The target is an MmcQ/YjbR family DNA-binding protein from Bacteroidales.

Target sequence: MDIEALRDYCLSKGLATECFPFDETTLVFKVGSKMFAWVDLENPEWVILKSDPDEAIDLRDRYADILPAYHMNKKHWIQVRLEGGVPARVLKELVDCSYRLVIAKMTRKERMSLFPDGKYF

Starting nanobody, numbered sequentially: QVQLQESGGGLVQSGGSLRLSCAASRNIDDFIFMGWYRQAPGNQRELVASIMGDGTAKYVDSVKGRFTISRDIAENTVYLQMNSLNPEDTAVYYCKGYELIDDTLDDYWGKGTQVTVSS

Computed backbone of the complex, before any changes:
Amino acid sequence: MDIEALRDYCLSKGLATECFPFDETTLVFKVGSKMFAWVDLENPEWVILKSDPDEAIDLRDRYADILPAYHMNKKHWIQVRLEGGVPARVLKELVDCSYRLVIAKMTRKERMSLFPDGKYF
Amino acid sequence: QVQLQESGGGLVQSGGSLRLSCAASRNIDDFIFMGWYRQAPGNQRELVASIMGDGTAKYVDSVKGRFTISRDIAENTVYLQMNSLNPEDTAVYYCKGYELIDDTLDDYWGKGTQVTVSS
Repeated sequence: MDIEALRDYCLSKGLATECFPFDETTLVFKVGSKMFAWVDLENPEWVILKSDPDEAIDLRDRYADILPAYHMNKKHWIQVRLEGGVPARVLKELVDCSYRLVIAKMTRKERMSLFPDGKYF
Repeated sequence: QVQLQESGGGLVQSGGSLRLSCAASRNIDDFIFMGWYRQAPGNQRELVASIMGDGTAKYVDSVKGRFTISRDIAENTVYLQMNSLNPEDTAVYYCKGYELIDDTLDDYWGKGTQVTVSS
């Protein structure tokens, strides 16, 4: 799965947006105010995603191409090599998990504004 | 609310040096990005130098080799050392930070500090 396919998949998530918040090379994917994925376009072989800490340990044991995230000082973020040993199906599942994890952290006000039916997956 | 306060600006002769400081009211370990921007009269505000949460620094071409961004986590302060200044560096310099708390990416601007380089 290449970076353009990853970008398209991230943007396919409900109400997902993209931006360059810091500079012209740091691409961030958001839902509402929450960041769920990002890529440094100067090092485009990695995507950074949120993960549950216990699941992240298991993922890193299974896949050489999953590492603790660069530039992040948090145990909840992993980096996944694109076009490597991680199957596209698994990468899509990891994007979905990251998306759900950040929505779970939204305030009630923000969640109701974005998803008035209370349904988001 | 995060407050960013710049200091260290002033009037300096061409070829001189200044050191700008940006003091944060909250722990800068929580910032994924901090940057120095500048705005000359009649121009848009532009990024000059940045530092990521792991300390990786980046610079625009016009300041490479002359400016150095650094941080002191213990003092909650980001610095911009400016050497070999020329009149084209005259601008208001702003500190900006992006904080990542509970996956929310929020940005904060300082109020700016004037740098004037005379010929």

Every structure and binding outcome here is a computed prediction, not a measurement.

## Design 1

Problem: What does Y98I, in the binder's CDR3, do to the starting design?

Solution: The model rates binding more likely, so this becomes the running best. Tyr98 packed against target Pro21 and Phe22 and hydrogen-bonded to the Pro21 backbone. Ile98 keeps only the Phe22 contact, suggesting that compact hydrophobic packing matters more here than that bond.

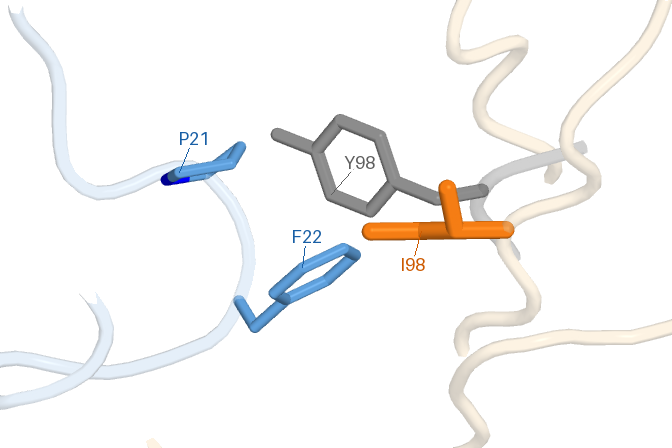
Y98I beside target Pro21 and Phe22, with the old side chain gray, the new one orange and target residues blue. The close-ups each come from a single predicted structure, whose polar contacts are dashed; the description keeps to bonds found in a majority of the models.

## Design 2

Problem: How does I32Y/F33W/T104I, in CDR1 and CDR3, compare with the running best?

Solution: It is far less likely to bind, by the model. Binder Tyr32 reaches the backbone of target Asn73 but abandons Phe22, which binder Trp33 still touches. Binder Ile104 rests on target Ser33, and binder Lys58 loses its salt bridge to target Asp23. The larger CDR1 rings may fit poorly, though no edit is isolated.

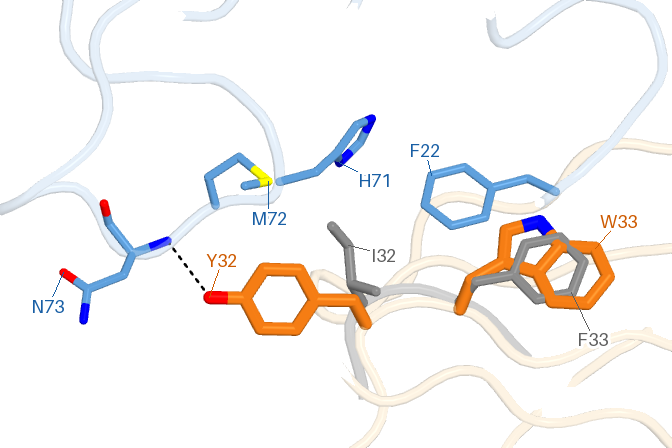
I32Y/F33W with target Phe22, His71, Met72 and Asn73.

## Design 3

Problem: What follows from D54S/D103A, which removes acids from CDR2 and CDR3?

Solution: Predicted binding becomes more likely, and both edits carry forward. Binder position 54 trades target His71 for Tyr70. Binder Ala103 gives up a salt bridge to target Lys50, keeps the backbone hydrogen bond with Met35 and adds Trp77 to its packing on Lys34 and Val102. That partly hydrophobic site may prefer an uncharged residue, but either edit could be responsible.

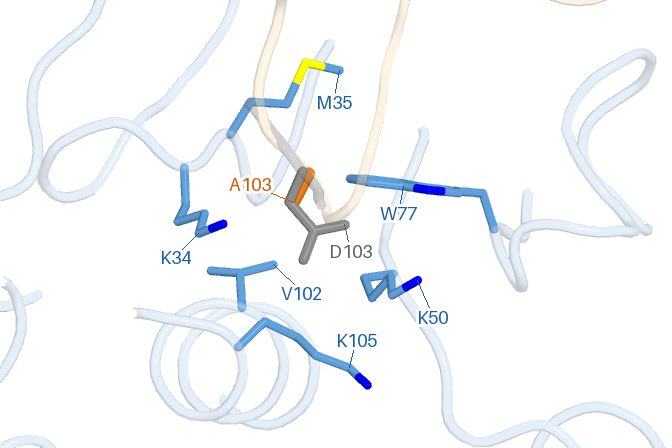
D103A among target Lys34, Met35, Lys50, Trp77 and Val102.

## Design 4

Problem: What happens with K58N in CDR2?

Solution: The model finds binding less likely. Binder Lys58 formed salt bridges with target Asp23 and Asp40, hydrogen-bonded to Thr25 and lay against Glu42. Short, neutral asparagine holds no lasting contact, so this acidic patch appears to need reach and positive charge.

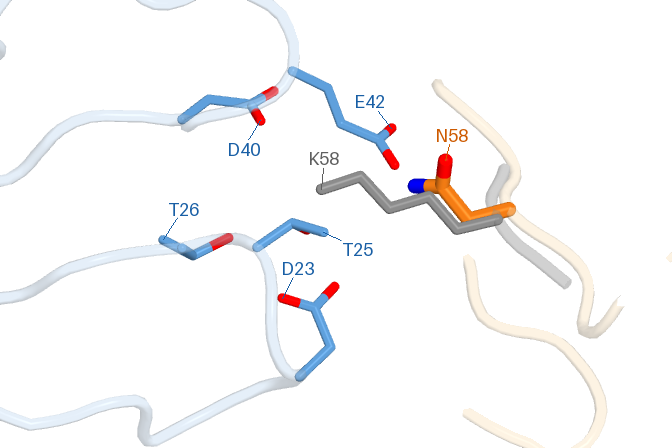
K58N facing target Asp23, Thr25, Asp40 and Glu42.

## Design 5

Problem: How does I32N/F33M/L105I, spanning CDR1 and CDR3, fare?

Solution: Binding is much less likely in the model. Binder Asn32 leaves target Phe22 and only grazes Met72, while binder Ile105 keeps Pro21 but loses Phe22 and Met35. Binder Met33 still meets Phe22. Thinner hydrophobic cover around that ring plausibly explains the combined loss.

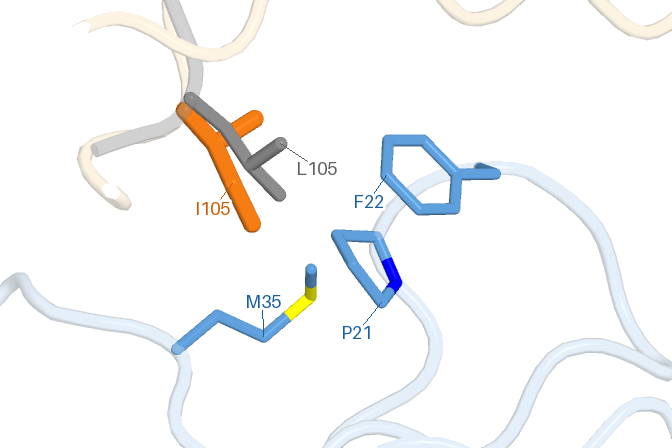
L105I near target Pro21, Phe22 and Met35.

## Design 6

Problem: Does T104V in CDR3 change the prediction?

Solution: The design is about as likely to bind, by the model, and the running best stays. Similarly shaped valine replaces threonine's hydrogen bond to target Lys34 with packing on the same residue, so the hydroxyl seems dispensable.

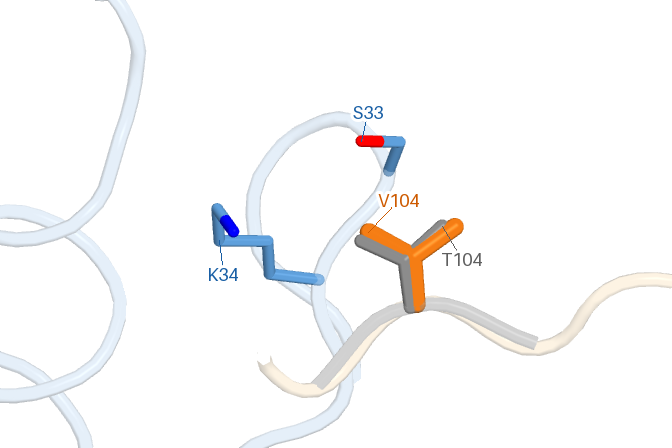
T104V beside target Ser33 and Lys34.

## Design 7

Problem: What is the effect of G53D/L105S, in CDR2 and CDR3?

Solution: The modelled likelihood of binding falls. Binder Asp53, like glycine before it, only brushes target Tyr70 and His71. Binder Ser105 gives up leucine's packing on target Pro21, Phe22 and Met35, and binder Leu100 slips off target Trp77. Lost hydrophobic contact is a probable contributor.

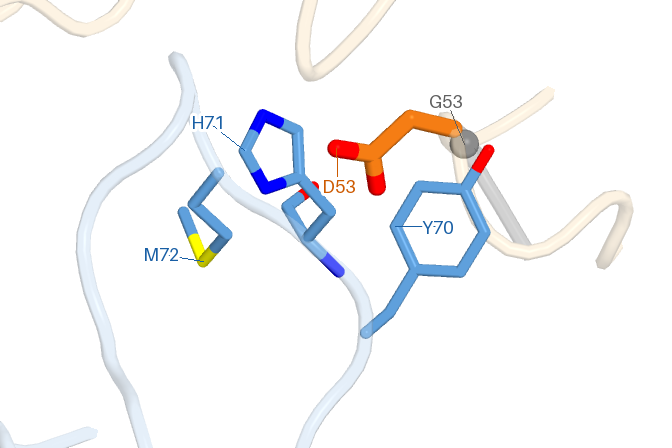
G53D near target Tyr70, His71 and Met72.

## Design 8

Problem: What about G53S/L105G, at the same positions?

Solution: This pair is less likely to bind, by the model. Binder Ser53 gains contact with target His71, but binder Gly105 has no side chain to cover the target's hydrophobic patch. Because position 53 changes too, leucine's value remains an inference.

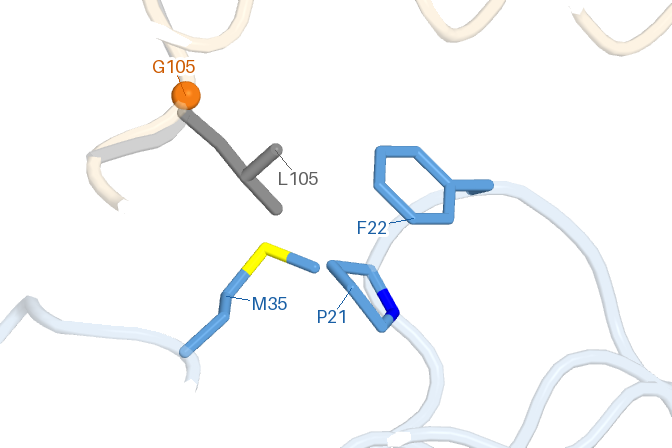
L105G with target Pro21, Phe22 and Met35.

## Design 9

Problem: Where does S54K/K58R/T104N, in CDR2 and CDR3, stand?

Solution: The model sees binding as roughly equally likely, so nothing carries forward. Binder Arg58 forms salt bridges with target Asp40 and Glu42, apparently standing in for lysine. Binder Lys54 leaves target Tyr70 and skims His71, while binder position 104 moves its hydrogen bond from target Lys34 to Ser33.

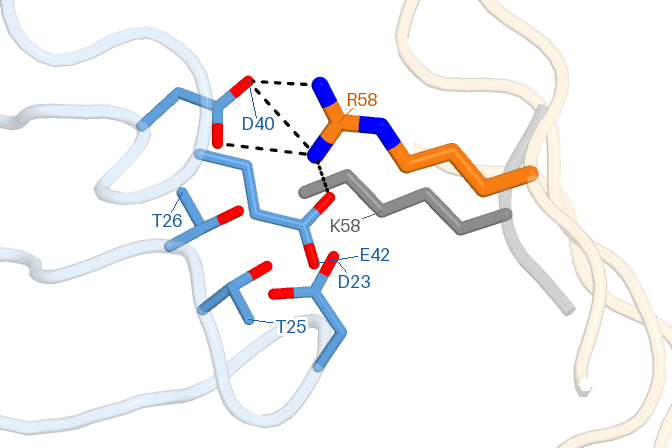
K58R facing target Asp23, Asp40 and Glu42.

## Design 10

Problem: What comes of I32V/M52F/D106V, one edit in each CDR?

Solution: It is more likely to bind, by the model, and becomes the running best. Binder Val32 retains target Phe22 and Met72 and adds Trp38. Binder Phe52 extends methionine's Phe22 contact to Trp38 and His71, and binder Ser54 now hydrogen-bonds to His71. Position 106 stays clear of the target. Fuller aromatic packing may explain the gain, though credit cannot be divided.

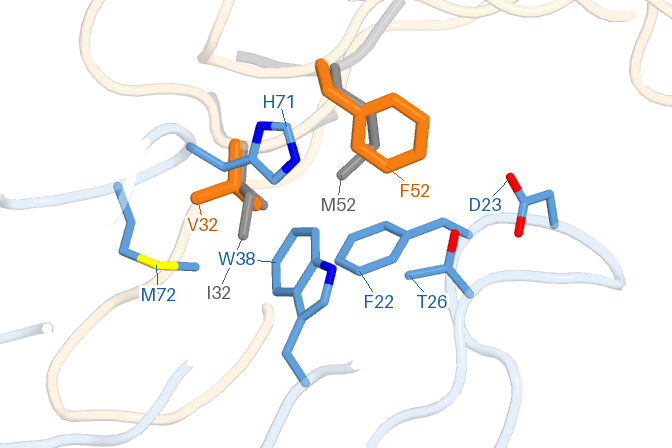
I32V/M52F among target Phe22, Trp38, His71 and Met72.

## Design 11

Problem: How does S54P in CDR2 compare?

Solution: Binding becomes far less likely, the model predicts. Serine hydrogen-bonded to target His71 through side chain and backbone, whereas proline only touches Tyr70. Binder Val32, Phe52 and Leu100 also lose contacts. Proline lacks a backbone NH and restricts the loop's shape, which may unsettle the surrounding interface.

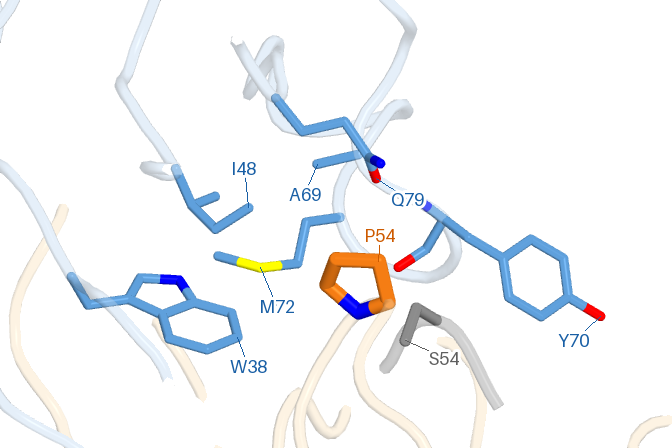
S54P near target Trp38, Tyr70 and Met72, with the old binder laid onto the new pose.

## Design 12

Problem: What does S54N/D102G/L105Y, in CDR2 and CDR3, do?

Solution: The model makes it much less likely to bind. Binder Asn54 loses the hydrogen bonds to target His71, and binder Gly102 loses the backbone bond to target Lys34. Binder Tyr105 preserves leucine's packing and adds a bond to target Lys30. The lost bonds, or glycine's flexibility, may outweigh that addition.

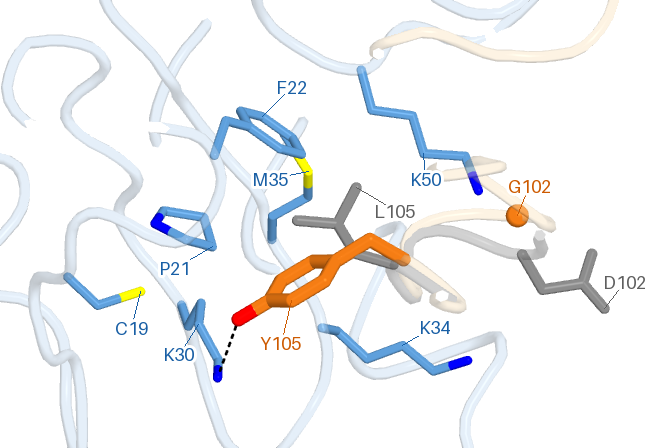
L105Y/D102G with target Pro21, Phe22, Lys30 and Lys34.

## Design 13

Problem: How does V32W/F33Q/S54N, in CDR1 and CDR2, turn out?

Solution: Its predicted chance of binding is lower. Binder Trp32 spreads onto target Thr26, Val28 and Met35, but both it and binder Phe52 leave Phe22, which binder Gln33 still touches. Binder Asn54 bonds to the target's Tyr70 backbone instead of His71, and binder Lys58 loses target Asp23 and Glu42. The added bulk may displace more useful contacts.

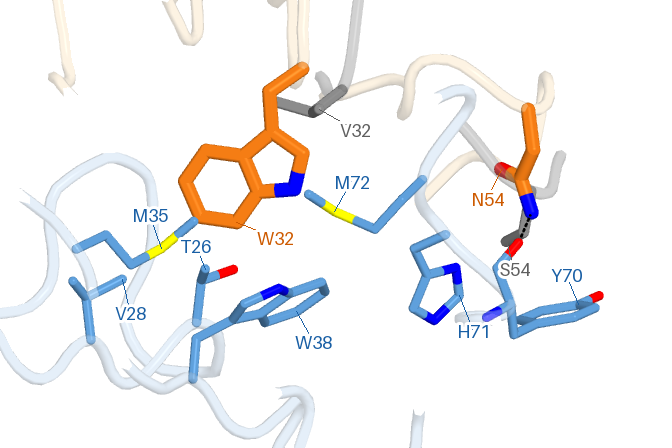
V32W/S54N with target Thr26, Val28, Trp38, Tyr70 and His71.

## Design 14

Problem: What does G53E in CDR2 do alone?

Solution: By the model, binding is less likely. Glutamate packs on target His71, which glycine hardly touched, but binder Phe52 loses His71 and Trp38, and binder Val32 loses Trp38. A side chain here seems to compete with its neighbours' packing.

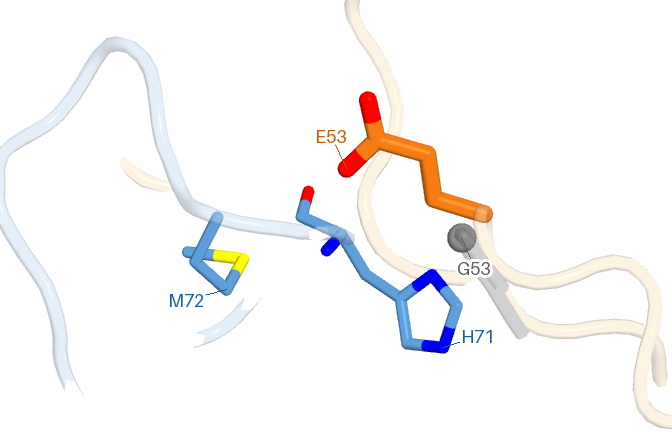
G53E beside target His71 and Met72.

## Design 15

Problem: What results from F52Y/A103V/T104V, in CDR2 and CDR3?

Solution: The design is modelled as less likely to bind. Binder Tyr52 adds hydrogen bonds to target Asp23 and Thr26, and binder Val103 adds packing on target Lys50 and Lys105. However, binder Lys58 loses Asp23, and binder positions 102 and 104 lose their bonds to target Lys34. T104V was neutral earlier, which tentatively points to the other edits.

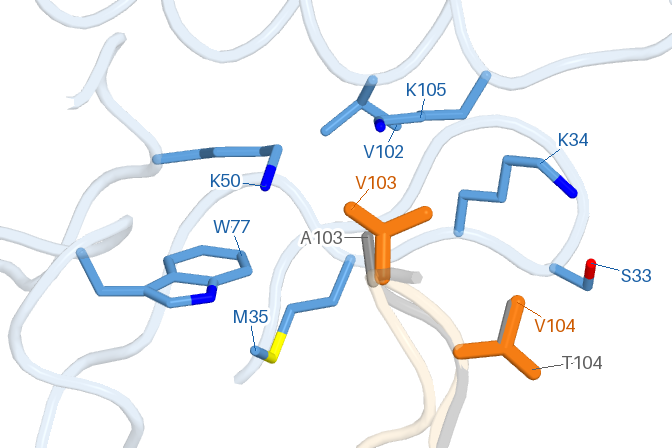
A103V/T104V with target Lys34, Met35, Lys50 and Trp77.

## Design 16

Problem: How does S54Y/I98V, in CDR2 and CDR3, perform?

Solution: The model judges binding less likely. Binder Tyr54 keeps target Tyr70 but exchanges His71 for Asn73, while the smaller binder Val98 still meets target Phe22. Either the lost His71 bonds or reduced bulk against Phe22 could contribute.

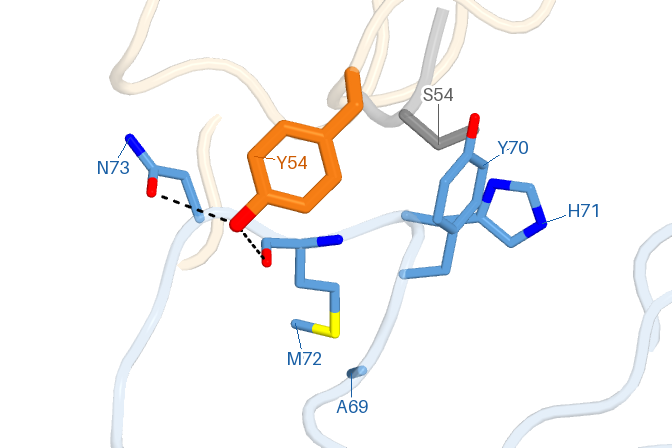
S54Y with target Tyr70, His71 and Asn73.

## Design 17

Problem: What is the outcome of G53D/K58N in CDR2?

Solution: It is less likely to bind, according to the model. Binder Asp53 gains hydrogen bonds to target His71 and the Met72 backbone, but binder Asn58 forfeits the salt bridges to target Asp23, Asp40 and Glu42. This agrees with the cost of K58N alone.

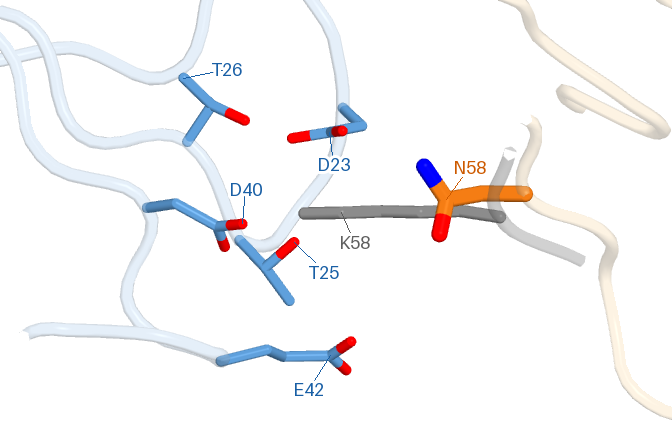
K58N opposite target Asp23, Asp40 and Glu42.

## What the target wants

Design 10 is the overall best, carrying I32V/M52F/D54S/Y98I/D103A/D106V. The model finds it far more likely to bind than the start and is confident in its interface.

Final sequence: QVQLQESGGGLVQSGGSLRLSCAASRNIDDFVFMGWYRQAPGNQRELVASIFGSGTAKYVDSVKGRFTISRDIAENTVYLQMNSLNPEDTAVYYCKGIELIDATLVDYWGKGTQVTVSS

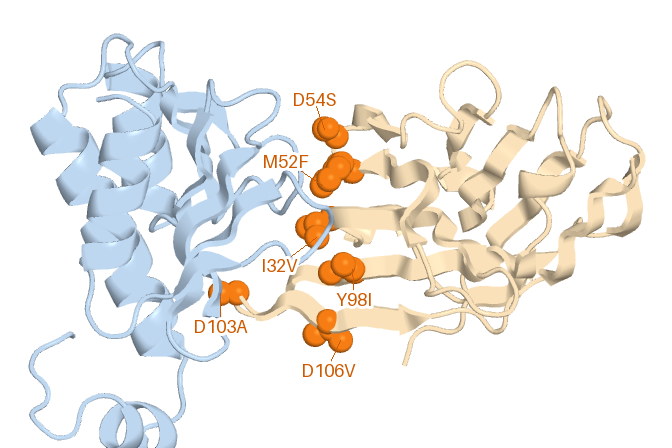
The final complex, with the target pale blue, the binder pale orange and side chains that differ from the start as orange spheres.

The predictions favor hydrophobic cover around target Phe22, supplied by binder Val32, Phe33, Phe52, Ile98 and Leu105. Val32 and Phe52 also reach target Trp38, while binder Leu100 covers target Met35, Met72 and Trp77.

Around this core, they favor a long, positive side chain at binder position 58 for target Asp23, Asp40 and Glu42, glycine at 53, and serine at 54 for target His71. In CDR3, they favor Asp102 with its backbone bond to target Lys34, and small Ala103 pairing with the target's Met35 backbone. Position 104 tolerates threonine or valine.

The clearest edits to avoid are S54P, G53E and K58N, each predicted to hurt alone. Combined edits also argue, less firmly, against bulky or polar residues at 32 and against replacing Leu105.